# Nanobody variants against a halobacterial WYL domain-containing protein

Target, a WYL domain-containing protein from Halobacteria (possibly a single domain of it): MTAASREIVASERVHEQYVLDVQITRYVPDGETEPRYRFDAPEHTDIAFDDPEMATLYADIYFAVNGFVEAGTGDRGVPPEVMQAGKDTLAAYLVTQTSINWVASFYGAEPTRIERYISWVREKAEEIRTQVEKSN

Starting nanobody (VHH): QVQLQESGGGLVQPGGSLRLSCAASGSLSRINSMGWYRQTPGNQRELVATIFRNGVKLYADSLKGRFTISRENAENTVYLQMNSLKPEDTAIYYCKYEVSLGGGSTVDYWGQGTQVTVSS

Folding the sequences together gives this model.
């Protein structure tokens, strides 16, 4: 049973529905032809992605660290919850902001190491979502 | 082909300020990040600051608080405001844009560099 409790405007579509009123919404910006994917969570600052895989990774990070908020536009940095969670979570977060290649270069590592970090974060997120589903 | 043009470098006294800018020739879409790197002779380029497409900023630890990265969205221009400059900040400063080609592929564009010299 999927709880679709969040209102969306007529031109938008739910791409992925998660537990705890978290979802990814597909939309096409005014004057554009390509879709974007917005991460929606209670009281979370809007953030959107061109690649749906990046949106799903962002959602995985959100679950893996038990939620966070983005800083405001004028002082926006990496969320403290991500920084405190370790290098694998930070790597995954930065991939959602740029690319695996950028993060690999930043870490001085091969892209396959960054991919491994991502897989660990995805596994953690799935464990958390499964526990929430069992509690329902 | 996109070319990046830096400006704003030069000679400045310790404690002074400079504002670097970098603009792309032509129209770019799908820019993942715009950033600044610096290089001294005999060393590798090091990250100074990056601003990602979604507005997240990342600074090198040693520069936090003295330098501020910002961008002009409509013009695909990135800026680096450098305050309280020290002789150790003397370097060639390069801008870098990472652009998505779709399908997970990316390309990096680098500027030619602008010299910043902090000297009495």
């Amino acid at each position: 049973m999927t709880a679709a409790s969040r209102e969306i405007v007529a031109s938008e579509r739910v791409h992925e529905q998660y537990v705890l009123d978290v979802q990814i919404t597909r939309y096409v910006p005014d004057g554009e032809t390509e879709p974007r994917y917005r991460f929606d969570a209670p009281e979370h600052t809007d953030i959107a992605f061109d690649d749906p895989e990046m949106a799903t990774l962002y959602a995985d990070i959100y679950f893996a660290v038990n939620g966070f908020v983005e800083a405001g536009t004028g002082d926006r940095g990496v969320p403290p919850e991500v920084m405190q969670a370790g290098k694998d979570t930070l790597a995954a977060y930065l991939v959602t902001q740029t690319s695996i290649n950028w993060v690999a270069s930043f870490y001085g590592a091969e892209p396959t190491r960054i991919e491994r970090y991502i897989s660990w974060v995805r596994e953690k997120a799935e464990e958390i979502r499964t526990q929430v589903e069992k509690s329902n | 082909q996109v070319q990046l043009q830096e400006s704003g470098g030069g000679l400045v006294q310790p404690g002074g300020s400079l504002r670097l800018s970098c603009a792309a020739s032509g129209s770019l879409s799908r820019i993942n990040s715009m950033g600044w790197y610096r290089q001294t002779p005999g060393n590798q380029r090091e990250l100074v600051a990056t601003i990602f497409r979604n507005g997240v900023k990342l600074y090198a630890d040693s520069l936090k608080g003295r330098f501020t990265i910002s961008r002009e969205n409509a013009e695909n221009t990135v800026y680096l405001q450098m305050n309280s400059l020290k002789p150790e900040d003397t370097a060639i400063y390069y801008c870098k844009y990472e652009v998505s080609l779709g399908g997970g592929s990316t390309v990096d564009y680098w500027g030619q560099g602008t010299q910043v010299t902090v000297s009495s």

Residues were numbered sequentially along each chain, without an antibody numbering scheme. All structures and binding effects here, however believable, were computed and not measured.

The site combined the target's helical residues Y93, L94, Q97, W102 and F106 with the loop residue T98, a loop around R76, and a strand running from I47 toward D50. The starting binder met it through all three CDRs and framework L47. Each variant was made from, and compared with, the best design so far, called the working design.

## 1. N32K+F52Y+R53L

N32K+F52Y+R53L ranked far worse than the start, and no reliable pose emerged. In the starting binder, CDR1 N32 had rested on target T98. In CDR2, F52 had packed against target L94, Q97, T98 and W102, and R53 had formed a salt bridge with target D50. No one replacement could be blamed.

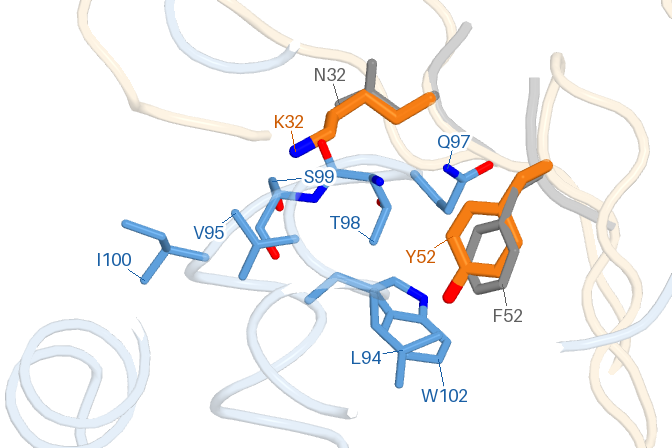
F52Y and N32K laid onto the earlier pose near target L94, Q97, T98 and W102, with old side chains gray, new ones orange and target residues blue. Dashes in these pictures mark polar contacts in a single prediction; the description keeps to bonds found in a majority of the models.

## 2. S33N

With S33N, predicted affinity increased. The CDR1 serine had only grazed target T98 and W102, whereas asparagine hydrogen-bonded to both and packed on W102. Its longer amide side chain probably reached partners that the hydroxyl could not. Binder T106 also gained a hydrogen bond to target N101, and binder R53 no longer sat near the like-charged target R36. This variant became the working design.

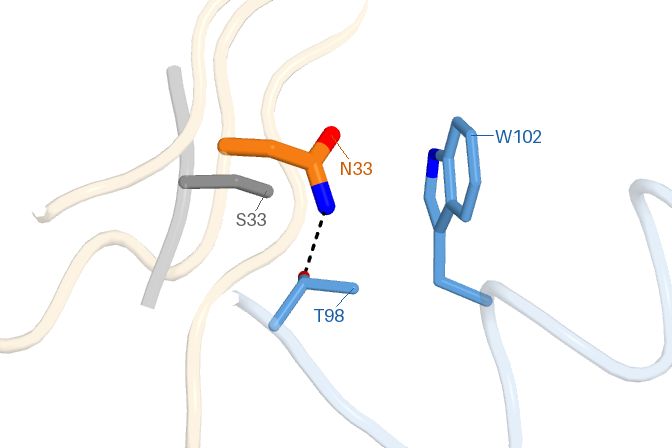
S33N beside target T98 and W102.

## 3. S105Y

S105Y was far inferior by the score. The CDR3 serine had made no lasting contact, while tyrosine packed on target I100 and hydrogen-bonded to E115. However, binder N33, N54 and K57 lost polar links to target W102, R76 and D75, respectively. Accommodating the ring may have shifted the binder away from more useful contacts.

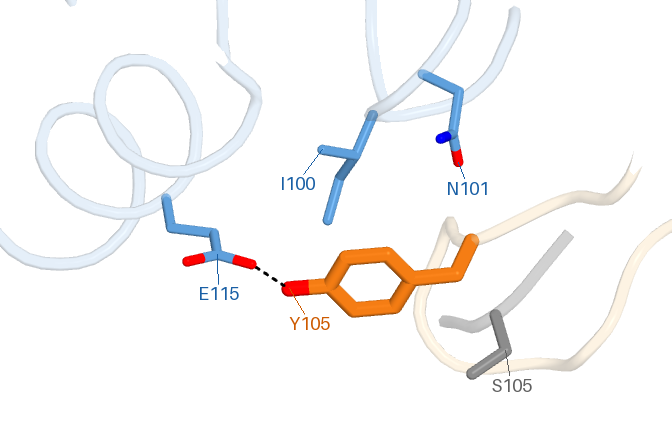
S105Y near target I100, N101 and E115, with the old binder laid onto the new pose.

## 4. F52T

Predicted affinity was much lower for F52T. Phenylalanine had spanned target L94, Q97, T98 and W102, but threonine reached only Q97. Binder L58 picked up packing on L94 and W102, yet binder N33 lost both hydrogen bonds and N32 left target T98. The ring seemed both to fill this hollow and to help seat CDR1.

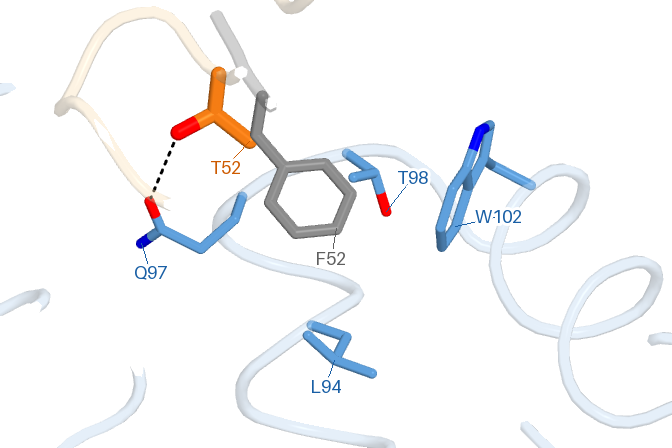
F52T among target L94, Q97, T98 and W102.

## 5. N33F+R53S+T106P

N33F+R53S+T106P ranked much worse, and could not be placed with confidence. The replacements removed the side chains of binder N33, bonded to target T98 and W102, and binder T106, bonded to target N101. Binder R53 had by then only brushed target Q97. Lost hydrogen bonding was a plausible cause, though the three effects were inseparable.

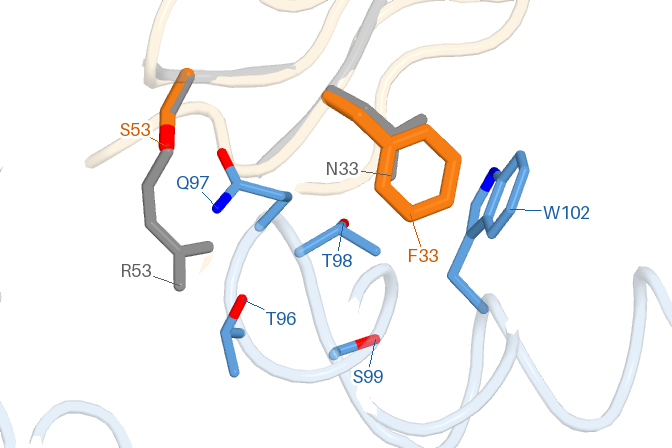
N33F and R53S laid onto the earlier pose near target Q97, T98 and W102.

## 6. V56F

V56F decreased predicted affinity sharply. The CDR2 valine had packed on target R76, G77, V78 and Q97; phenylalanine lay against E70, G77, Y93 and Q97. Binder N54 and K57 lost their backbone hydrogen bonds to target R76, and K57 lost a salt bridge with target D75. The bulkier ring probably pried the two loops apart.

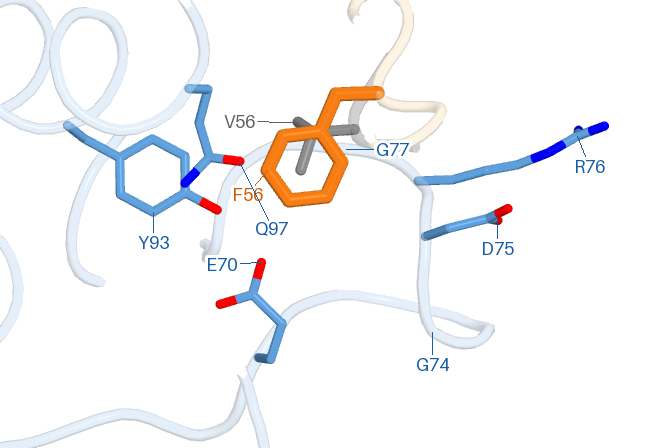
V56F near target E70, R76, G77, Y93 and Q97.

## 7. G55S

G55S ranked about level with the working design. Glycine and serine alike made only glancing contact with target R76, so this CDR2 position appeared to accept a small side chain without benefiting. Glycine was retained.

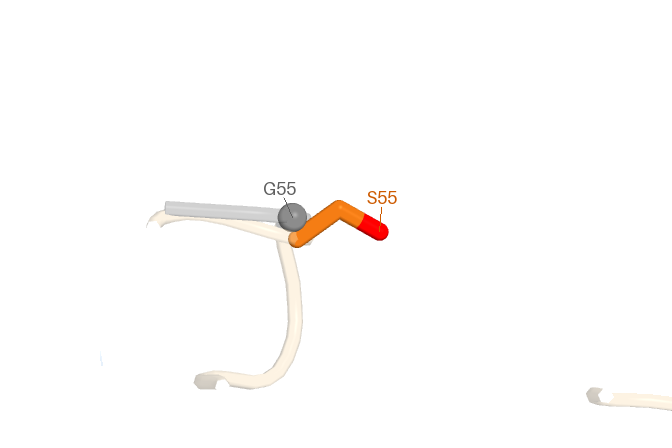
G55S, with no target residue close enough to be drawn.

## 8. N32D+R53I+L58F

By the score, N32D+R53I+L58F was far inferior. In CDR2, F58 extended the leucine's packing on target F106 to V78, L94 and W102. Binder D32 loosened its contact with target T98, and I53, like the arginine, scarcely met target Q97. Hydrogen bonds from binder N33, E98 and T106 to target W102, T98 and N101, respectively, disappeared. The wider packing evidently did not compensate, but no single replacement was isolated.

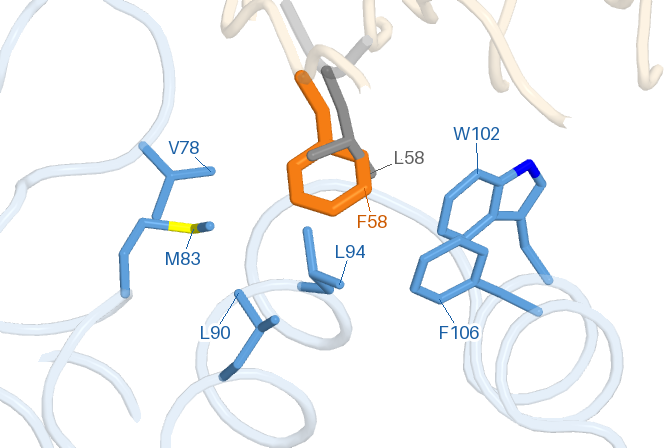
L58F among target V78, L94, W102 and F106.

## 9. L58N

L58N ranked far worse and gave no dependable pose. Leucine had packed on target F106, in a patch of hydrophobic side chains. An amide there would probably give up bonds to water without finding new partners.

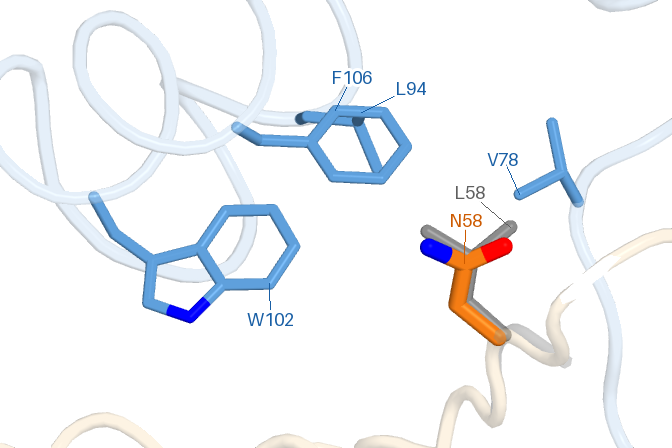
L58N laid onto the earlier pose near target V78, L94, W102 and F106.

## 10. N33R

Predicted affinity fell steeply with N33R, and the pose was uncertain. Asparagine had fitted against target T98 and W102. Arginine can also donate hydrogen bonds, but it was probably too long, or its charge too costly, for a spot that had accepted serine and asparagine.

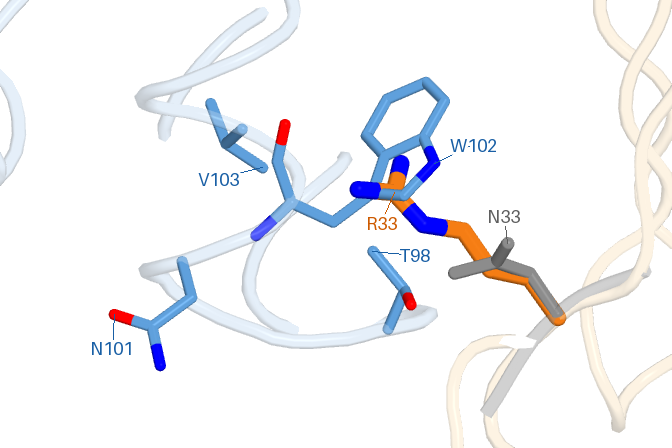
N33R laid onto the earlier pose near target T98, N101 and W102.

## 11. N33S+F52Y+N54G

N33S+F52Y+N54G scored as greatly inferior, with no convincing pose. It undid the favorable replacement at binder position 33, added a hydroxyl to the ring facing target L94 and W102, and removed the side chain of binder N54, which had made a backbone hydrogen bond to target R76. Both variants containing F52Y had lost their pose, which cast suspicion on tyrosine, but it was never tested alone.

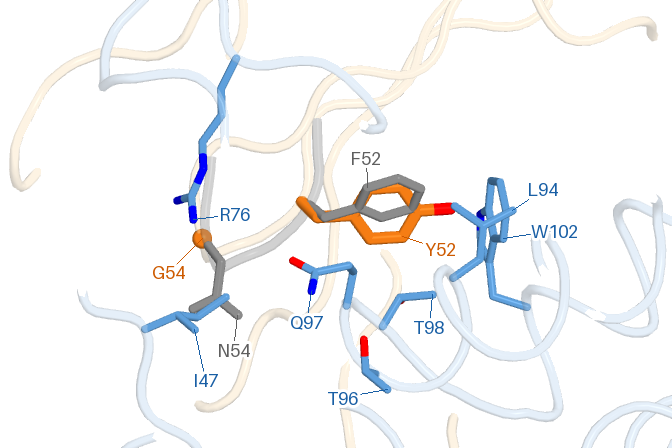
F52Y and N54G laid onto the earlier pose near target R76, L94, Q97 and W102.

## 12. N32V

For N32V, predicted affinity was much lower. Valine still packed on target T98, but binder N33, K57 and T106 lost polar links to target W102, D75 and N101, respectively. The branched side chain may have altered the shape of CDR1; the local contacts did not explain so large a drop.

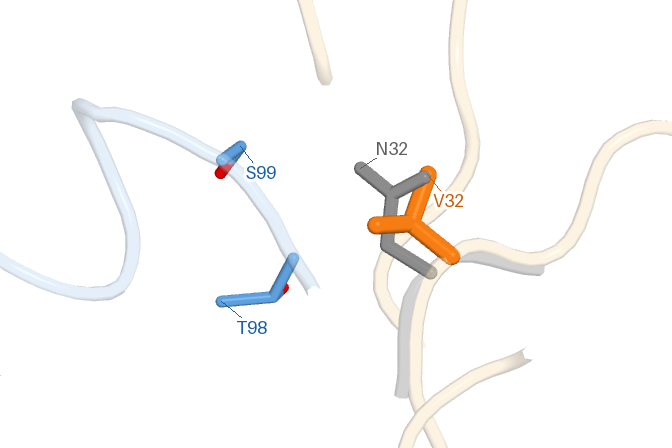
N32V beside target T98 and S99.

## 13. R53E

R53E ranked much worse, and no trustworthy pose was found. Arginine had only skimmed target Q97, so lost contact could hardly account for this. It had paired with target D50 in the starting design, which suggested that glutamate might be repelled by that acidic neighbor.

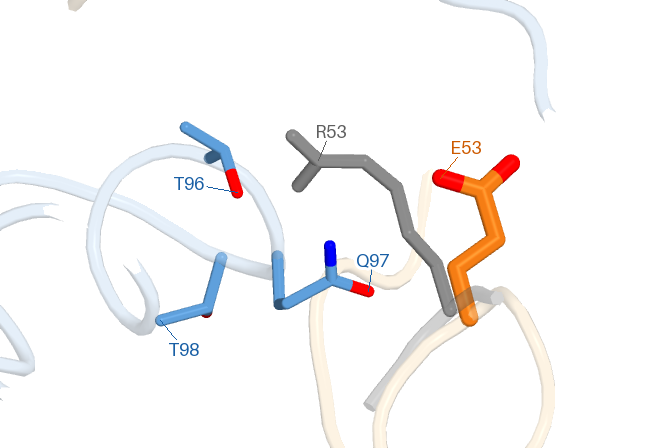
R53E laid onto the earlier pose near target T96, Q97 and T98.

## 14. L58H

L58H brought a large decrease in predicted affinity and left the pose in doubt. Histidine put a polar ring where leucine had met target F106. Together with L58N, this suggested that the patch disfavored polar side chains.

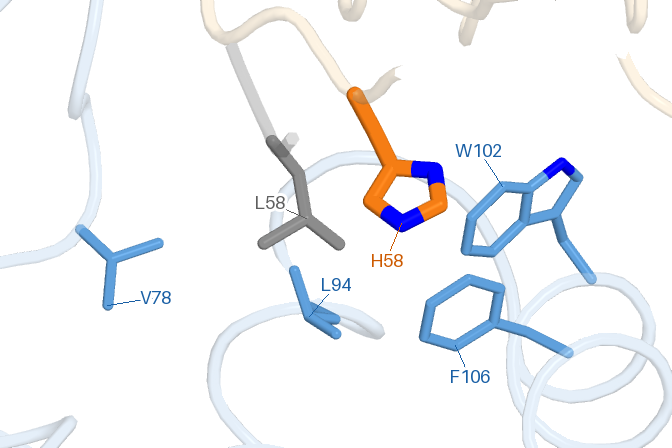
L58H near target V78, L94, W102 and F106.

## 15. F52L

F52L was far inferior by the score. Leucine kept contact with target Q97 and T98 but missed L94 and W102. Binder R30 gained a salt bridge with target D50, and binder N54 traded its bond to target R76 for one to Y93. Binder N33 lost its bond to target T98, and V56 its packing on target Q97. Hydrophobicity alone seemed insufficient without the reach of the flat ring.

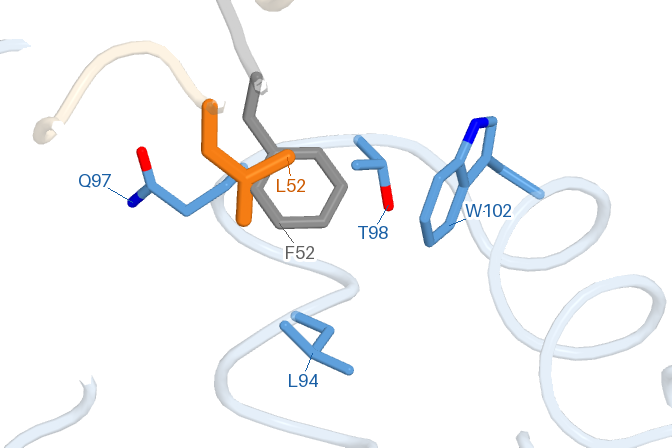
F52L among target L94, Q97, T98 and W102.

## 16. N54L+L58I+V99I

N54L+L58I+V99I ranked better. Binder L54 kept the backbone hydrogen bond to target R76 and added packing on the strand residues I47 and F49. Binder I58 touched target W102 as well as F106, while CDR3 position 99 still made no regular contact. Binder R30 gained a salt bridge with target D50, and N32 exchanged packing on target T98 for a backbone hydrogen bond.

The bonds from binder N33 to target W102 and from binder E98 to target T98 were lost, so neither appeared indispensable. Extra hydrophobic packing plausibly explained the gain, though it could not be credited to one replacement. All three entered the working design.

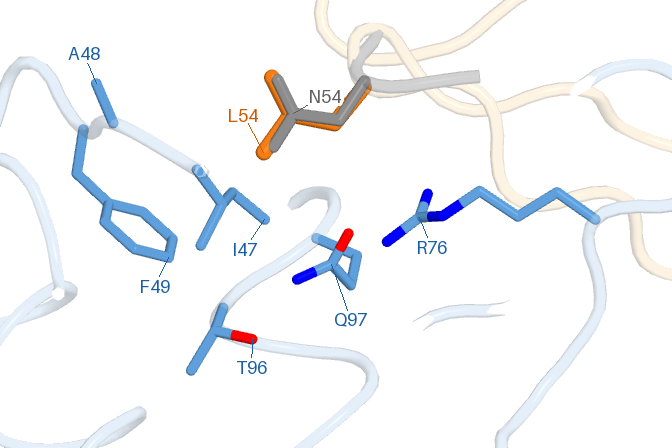
N54L near target I47, F49 and R76.

## 17. K57I

Predicted affinity was higher with K57I. Like lysine, isoleucine formed a backbone-to-backbone hydrogen bond with target R76. The gains came elsewhere: binder G55 made a second such bond, while binder I51 packed on target D75 and framework R71 formed a salt bridge with it. Isoleucine favors an extended backbone and may have steadied CDR2 against the target loop. The replacement was kept.

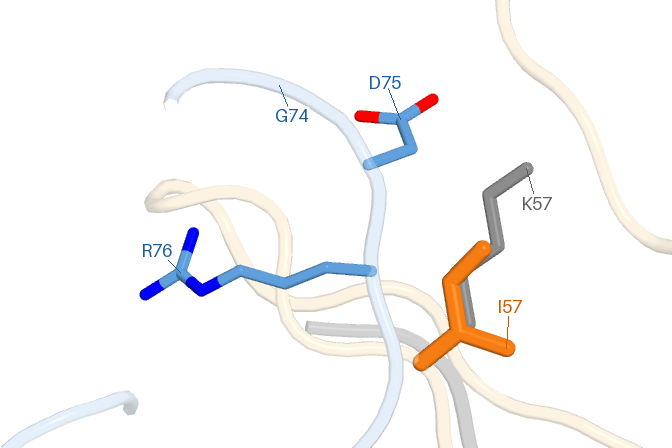
K57I beside target G74, D75 and R76.

## The resulting design

The best design overall carried S33N+N54L+K57I+L58I+V99I. It ranked far better than the start, and its interface was modelled with confidence.

Final sequence: QVQLQESGGGLVQPGGSLRLSCAASGSLSRINNMGWYRQTPGNQRELVATIFRLGVIIYADSLKGRFTISRENAENTVYLQMNSLKPEDTAIYYCKYEISLGGGSTVDYWGQGTQVTVSS

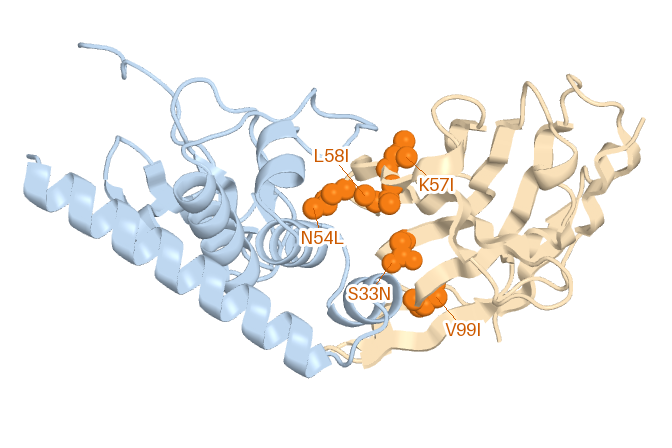
The whole final complex, with the target pale blue, the binder pale orange and side chains that differ from the start as orange spheres.

## What this target wanted from a binder

The predictions favored a hydrophobic CDR2 over the target's helical face. Binder position 52 needed phenylalanine to span target L94, Q97, T98 and W102. Position 58 suited leucine or isoleucine against target F106, with binder L47 and T50 adding packing on F106 and W102. Leucine at binder position 54 reached target F49, although it was tested only in combination.

They also favored close backbone pairing between binder positions 54, 55 and 57 and target R76, with compact valine at 56 and isoleucine at 57. Around this core, the preferred contacts were polar: binder N32 and N33 to target T98, binder E98 to target S99, and binder T106 to target N101. Binder R30 and R71 paired with target D50 and D75.

The predictions disfavored smaller side chains at binder position 52, polar ones at 58, arginine at 33, valine at 32 and glutamate at 53. Aromatic rings at 56 and 105 were also best avoided, since their new contacts came with the loss of hydrogen bonds to the target's R76 loop.